Mutations in a minibinder against a bacterial MoaD/ThiS family protein

Sequence of the target, a bacterial MoaD/ThiS family protein: MKCTIVVELKLFMFLKKHLPKTAAEGKVQLEFEKGATVKDLLSRMGIPVEDDNIIVINGIAYKQNDTTNALELNDGDTIAIFPPIAGGSRLLPDLRR

Sequence of the starting binder: DLDSMSEEQVEKMRSVLKKLKEKLGMNEESLEILEEELIKAARRSPEVFDEYYEDLLEYANDQ

Modelled complex:
Amino acid sequence: MKCTIVVELKLFMFLKKHLPKTAAEGKVQLEFEKGATVKDLLSRMGIPVEDDNIIVINGIAYKQNDTTNALELNDGDTIAIFPPIAGGSRLLPDLRR
Amino acid sequence: DLDSMSEEQVEKMRSVLKKLKEKLGMNEESLEILEEELIKAARRSPEVFDEYYEDLLEYANDQ
């Protein structure tokens, strides 16, 4: 039985700074243990779990929150993370107001 | 809303959302979330819109 999963992650805009230098086209493949979650992915990449990014998993978009962060990853998942555009209803990820 | 966007931006947005729907099977609710972000990006600047659009286009084309 396979104990690890492999997912493909694409990061957008300024989030690309979290990618290794060898990543092509903003993408990286990541290996996790079976049962790993979106929270584990965010932690691996150094993306704060309290941010409110948009996370797309296999074509379904979620707003990043405690519920989304708890979603389990599956082998072959494709995940894309987009930052929200500043100036919406969100107040302060970083006090640049 | 769409009135704050140029016709070129509206065409780009419609094109990439169509690609996401057709190539990735993205559902209507998910497309609406990304549409809202593109509209916000256009309100910020043409440069922010173009950067978000190009990243979405790359995402759609990776399938």
């Amino acid at each position: 039985m396979k104990c690890t999963i492999v997912v493909e992650l694409k990061l957008f805009m300024f989030l690309k700074k979290h990618l290794p230098k060898t990543a092509a086209e903003g993408k990286v493949q990541l290996e996790f243990e079976k049962g790993a979650t979106v929270k584990d992915l965010l932690s691996r990449m150094g993306i704060p779990v309290e941010d409110d990014n948009i996370i797309v998993i296999n074509g379904i978009a979620y707003k990043q929150n405690d519920t989304t962060n708890a979603l389990e990853l599956n082998d072959g998942d494709t995940i894309a993370i987009f930052p929200p555009i500043a100036g919406g209803s969100r107040l302060l990820p970083d006090l640049r107001r | 809303d769409l009135d704050s966007m140029s016709e070129e931006q509206v065409e780009k947005m419609r094109s990439v959302l169509k690609k996401l729907k057709e190539k990735l099977g993205m559902n209507e609710e998910s497309l609406e979330i990304l549409e809202e972000e593109l509209i916000k990006a256009a309100r910020r600047s043409p440069e922010v819109f173009d950067e978000y659009y190009e990243d979405l286009l790359e995402y759609a084309n990776d399938q």

All structures and binding outcomes described here were predicted by computation rather than measured.

1. Phenylalanine in place of both Met26, in a binder loop, and Glu51, in helix 3, was predicted to weaken binding. Phe26 kept methionine's contact with target Gly59 and added Val56, but Phe51 only grazed target Met13, against which Glu51 had rested. Neither mutation could be blamed individually.

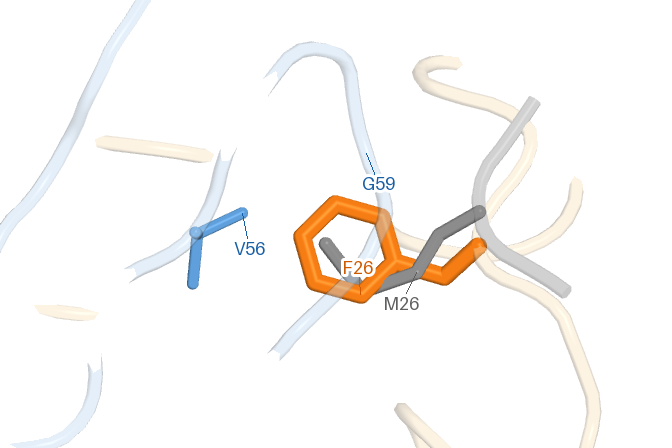
Phenylalanine (orange) in place of Met26 (gray), with target Val56 and Gly59 (blue). Only one of the repeated predictions is pictured each time, with dashes for its possible hydrogen bonds; the text goes by what most predictions agree on, which may be fewer bonds.

2. Against the target, glutamine in place of Tyr59 in helix 3 made for a worse predicted binder. The tyrosine had covered a hydrophobic patch of target Phe12, Val56, Ala80 and Phe82. Glutamine kept only Phe12 of these, touching target Lys10 and hydrogen-bonding to the Leu11 backbone instead. The binder shifted, suggesting that this lead relied on the ring for its placement.

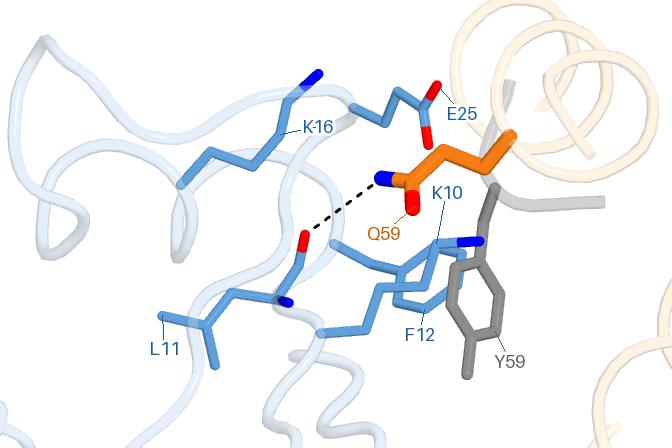
Glutamine in place of Tyr59, with the old binder superposed on the new pose, near target Lys10, Leu11 and Phe12.

3. What arginine in place of Leu34 in helix 2 did to predicted binding was reduce it sharply. Leucine had brushed target Ile54, whereas arginine met target Ala86 and Gly87 in a different binding arrangement. A long, charged side chain was probably hard to accommodate beside the nonpolar Ile54.

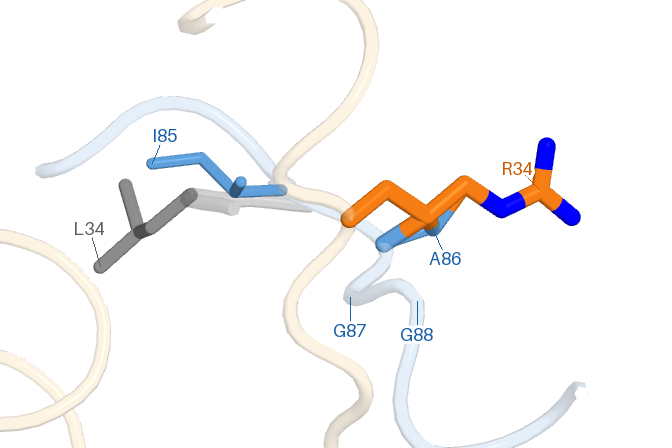
Arginine in place of Leu34, with the old binder superposed on the new pose, near target Ala86 and Gly87.

4. Isoleucine in place of Ser30 in helix 2, with tryptophan in place of Tyr59, greatly weakened predicted binding. Isoleucine still touched target Ala61 but, lacking a hydroxyl, lost serine's hydrogen bond to its backbone. Tryptophan kept the hydrophobic patch and added target Lys10, while binder Tyr52 lost its hydrogen bond to target Pro83. The missing hydroxyl, the larger ring or both may have been responsible.

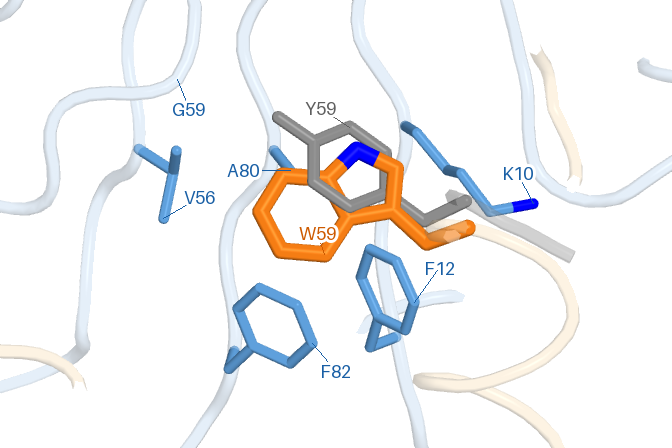
Tryptophan in place of Tyr59, with target Lys10, Phe12, Val56, Ala80 and Phe82.

5. Asparagine in place of Glu54 in helix 3 made for a better predicted binder, and this variant became the current lead. The mutation removed a negative charge, but neither side chain touched the target consistently, so contacts did not explain the gain.

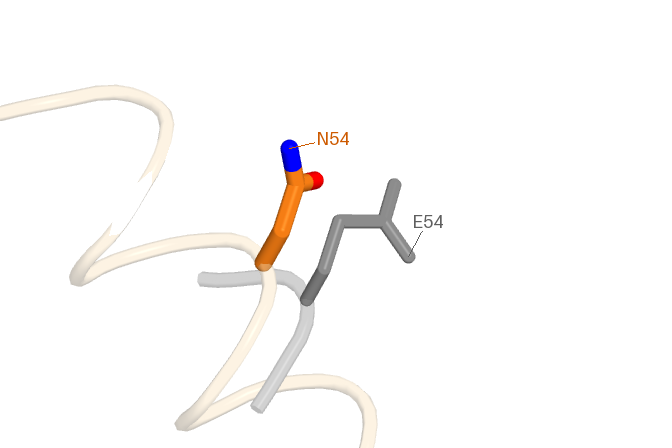
Asparagine in place of Glu54, with no target residue near enough to draw.

6. Relative to the current lead, aspartate in place of Glu37 in helix 2 and phenylalanine in place of Asp55 in helix 3 reduced predicted binding substantially. The shorter Asp37 touched target Ile85 but lost glutamate's hydrogen bond to that backbone and its contact with Ile54. Phe55 lay against target Phe12, Met13 and Phe82 without aspartate's bond to the Met13 backbone. Extra nonpolar contact apparently did not repay the lost hydrogen bonds.

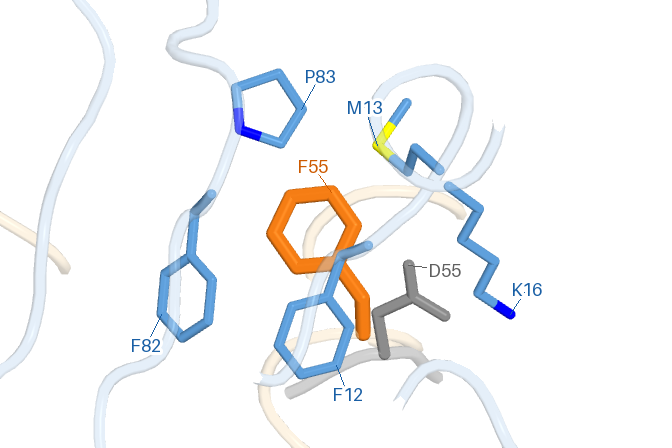
Phenylalanine in place of Asp55, with target Phe12, Met13 and Phe82.

7. Phenylalanine in place of Tyr59 in the binder left predicted binding much as it was, and was not retained. Both rings covered target Phe12, Val56, Ala80 and Phe82, suggesting that the tyrosine hydroxyl contributed little on this nonpolar surface.

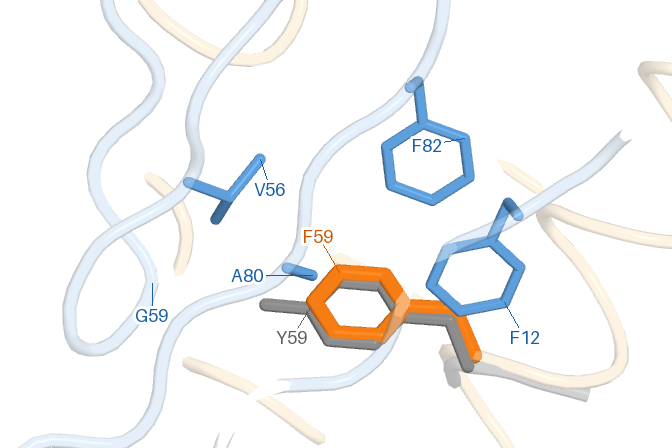
Phenylalanine in place of Tyr59, with target Phe12, Val56, Ala80 and Phe82.

8. Tyrosine in place of both Asp55 and the loop residue Asp62 made for a poorer binder in the predictions. Tyr55 touched target Phe12 and Met13 but lost the hydrogen bond to the Met13 backbone. Tyr62 hydrogen-bonded to target Glu8 and lay against Lys10 and Lys27, but a neutral ring could not preserve the salt bridge to Lys27. Either lost carboxylate may have mattered.

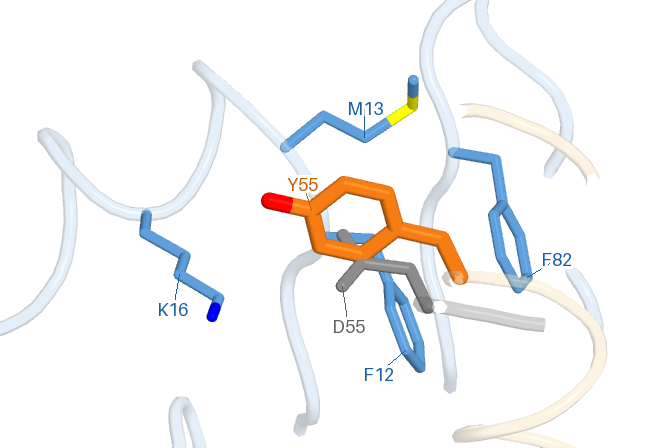
Tyrosine in place of Asp55, with target Phe12 and Met13.

9. What tyrosine in place of Lys40 in helix 2 and histidine in place of Glu51 did to modelled binding was lower it severely. Position 40 moved from target Ile85 and Gly87 to Ala86, and position 51 left target Met13 for a glancing contact with Pro93. The binder shifted, and its Tyr52 and Glu58 lost their polar links to the target. The two mutations' effects could not be separated.

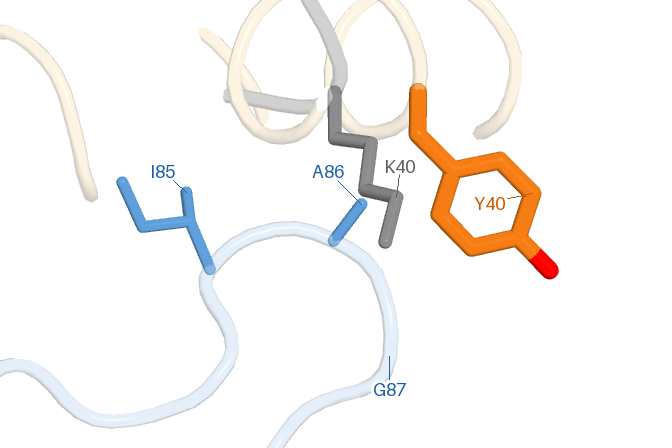
Tyrosine in place of Lys40, with target Ile85, Ala86 and Gly87.

10. In helix 2, leucine in place of Ile33 weakened predicted binding. Both isomers touched target Ala61 and Lys63, but leucine exchanged Ile54 for Tyr62. Since the two are similarly hydrophobic, shape was the likely cause, with isoleucine's branching better suited to target Ile54.

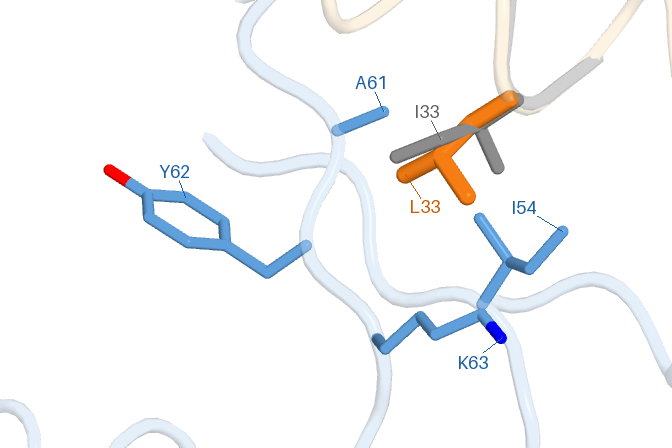
Leucine in place of Ile33, with target Ile54, Ala61, Tyr62 and Lys63.

11. Against the target, phenylalanine in place of Tyr52 in helix 3 made for a worse predicted binder. The ring stayed on target Met13 and Phe82, but the contact with Ile85 and the hydrogen bond to the Pro83 backbone disappeared. This hydroxyl, unlike that of binder Tyr59, appeared to serve as an anchor.

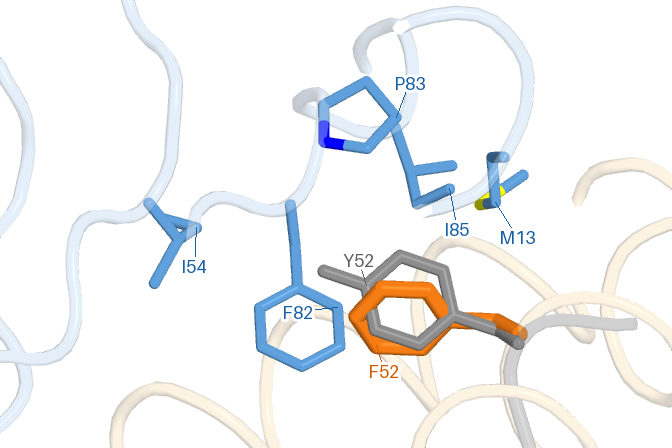
Phenylalanine in place of Tyr52, with target Met13, Phe82, Pro83 and Ile85.

12. Aspartate in place of Glu58 in helix 3 did essentially nothing to predicted binding, and the current lead stood. The shorter side chain no longer lay along target Lys10 but kept the salt bridge to it, so charge seemed more important than length.

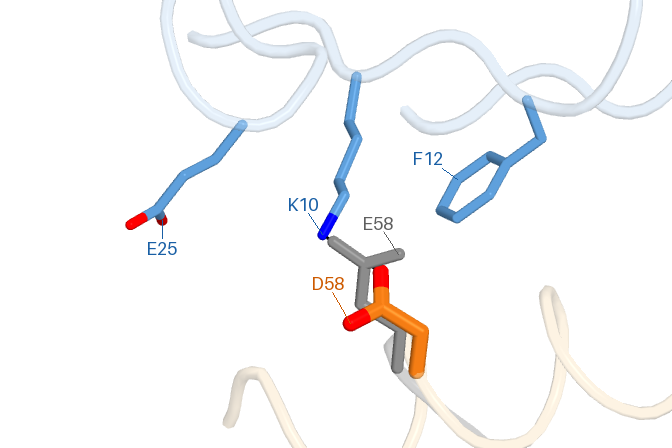
Aspartate in place of Glu58, with target Lys10, Phe12 and Glu25.

13. Glutamine in place of Ser30 and serine in place of Ala41, both in helix 2, were predicted to weaken binding. Gln30 still hydrogen-bonded to the target Ala61 backbone but rested on Ile60. Where alanine had only skimmed target Ile85, Ser41 bonded to its backbone and also touched Pro84. However, the binder shifted and its Glu37 and Lys40 lost interactions with target Ile85, so the new contacts may have displaced more useful ones.

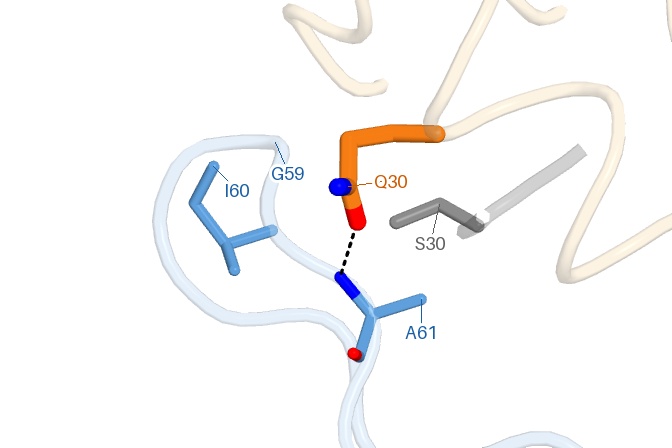
Glutamine in place of Ser30, with target Gly59, Ile60 and Ala61.

14. Alanine in place of Lys18 and lysine in place of Leu24, both in helix 1, made for a stronger predicted binder, and both joined Asn54 in the current lead. Before and after, position 18 had no lasting target contact and position 24 scarcely reached target Gly59. Binder Met26 gained a contact with target Val56, but the mutated residues' own contacts offered no explanation.

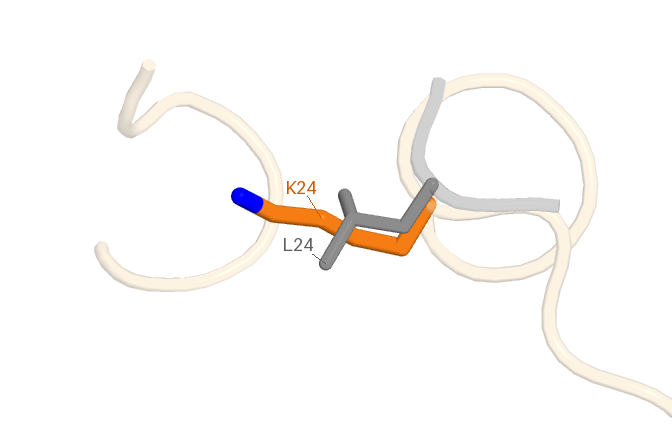
Lysine in place of Leu24, with no target residue near enough to draw.

15. What isoleucine in place of Lys40 did to computed binding was reduce it greatly. Isoleucine kept lysine's contact with target Ile85 and added Ala86, while binder Arg44 lost its contact with target Ile85. These small changes hardly accounted for so large a loss, although the position may favor a flexible, charged side chain.

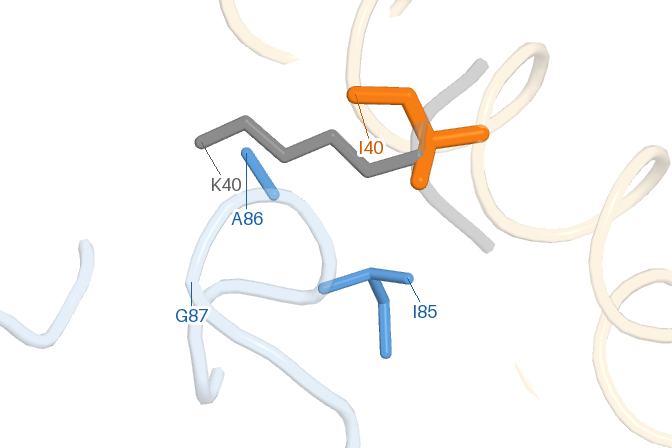
Isoleucine in place of Lys40, with target Ile85, Ala86 and Gly87.

16. Near the binder's C terminus, lysine in place of Asp62 drastically weakened predicted binding. In the current lead, the aspartate had formed salt bridges with target Lys10 and Lys27, despite lying near Glu8. The mutation put a positive charge beside both lysines, probably turning attraction into repulsion.

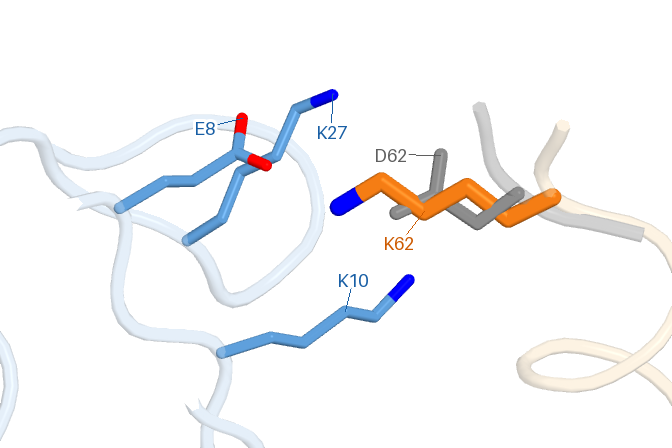
Lysine in place of Asp62, with target Glu8, Lys10 and Lys27.

17. Phenylalanine in place of Leu34 made for a better predicted binder and was carried into the current lead. Leucine had reached only target Ile54, whereas the ring also met Val56 and Phe82. Fuller coverage of this hydrophobic surface apparently outweighed the loss of binder Met26's contacts with target Val56 and Gly59.

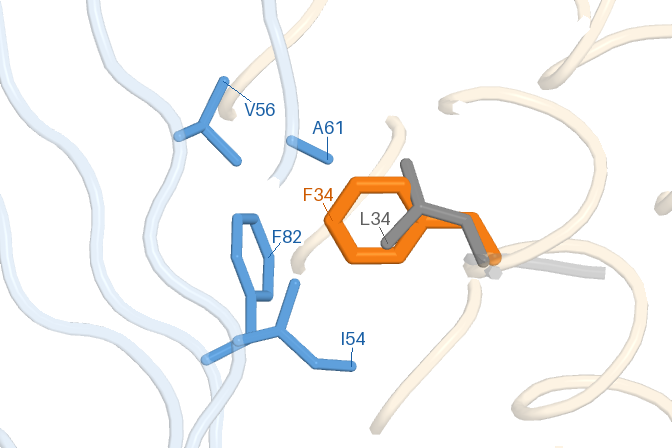
Phenylalanine in place of Leu34, with target Ile54, Val56 and Phe82.

18. Serine in place of Asp55 and glutamate in place of Tyr59 did essentially nothing to predicted binding, and neither was kept. Ser55 retained target Phe12 and Met13 and added Phe82, but lost the hydrogen bond to the Met13 backbone. Glu59 kept target Phe12 and Phe82 while losing Val56 and Ala80. The contacts left this tolerance unexplained, though binder Phe34 or Ser55 may have compensated for the missing ring.

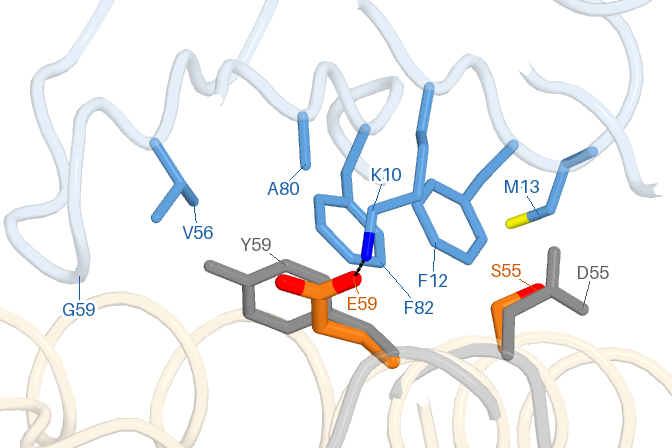
Serine in place of Asp55 and glutamate in place of Tyr59, with target Phe12, Met13, Val56, Ala80 and Phe82.

The best design overall was variant 17, which carried Ala18, Lys24, Phe34 and Asn54 and was predicted to bind far better than the starting binder, through a confidently modelled interface.

Final sequence: DLDSMSEEQVEKMRSVLAKLKEKKGMNEESLEIFEEELIKAARRSPEVFDEYYNDLLEYANDQ

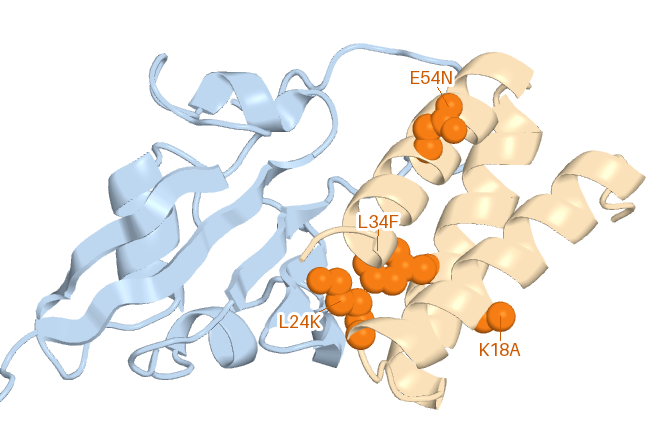
The final complex, with the target in pale blue, the binder in pale orange and side chains that differ from the start as orange spheres.

The predictions favored a binder whose helices 2 and 3 covered the target's hydrophobic surface around Phe12, Ile54, Val56 and Phe82, with isoleucine at binder position 33 and phenylalanine at 34. Tyrosine and phenylalanine served about equally at 59, and glutamate was tolerated there alongside Phe34 and Ser55. Around this core, the favored design hydrogen-bonded to the target backbone through Ser30, Glu37, Lys40, Arg44, Tyr52 and Asp55. The evidence was clearest for the Tyr52 hydroxyl, whereas the Asp55 bond appeared dispensable in one combination. Acidic residues at binder positions 58 and 62 suited target Lys10 and Lys27.

The predictions most strongly disfavored arginine at binder position 34, isoleucine at 40 and lysine at 62, followed by leucine at 33, phenylalanine at 52 and glutamine at 59. New or larger aromatic side chains at 26, 40, 51, 55, 59 and 62 also accompanied weaker predicted binding, although these were tested only in paired mutations.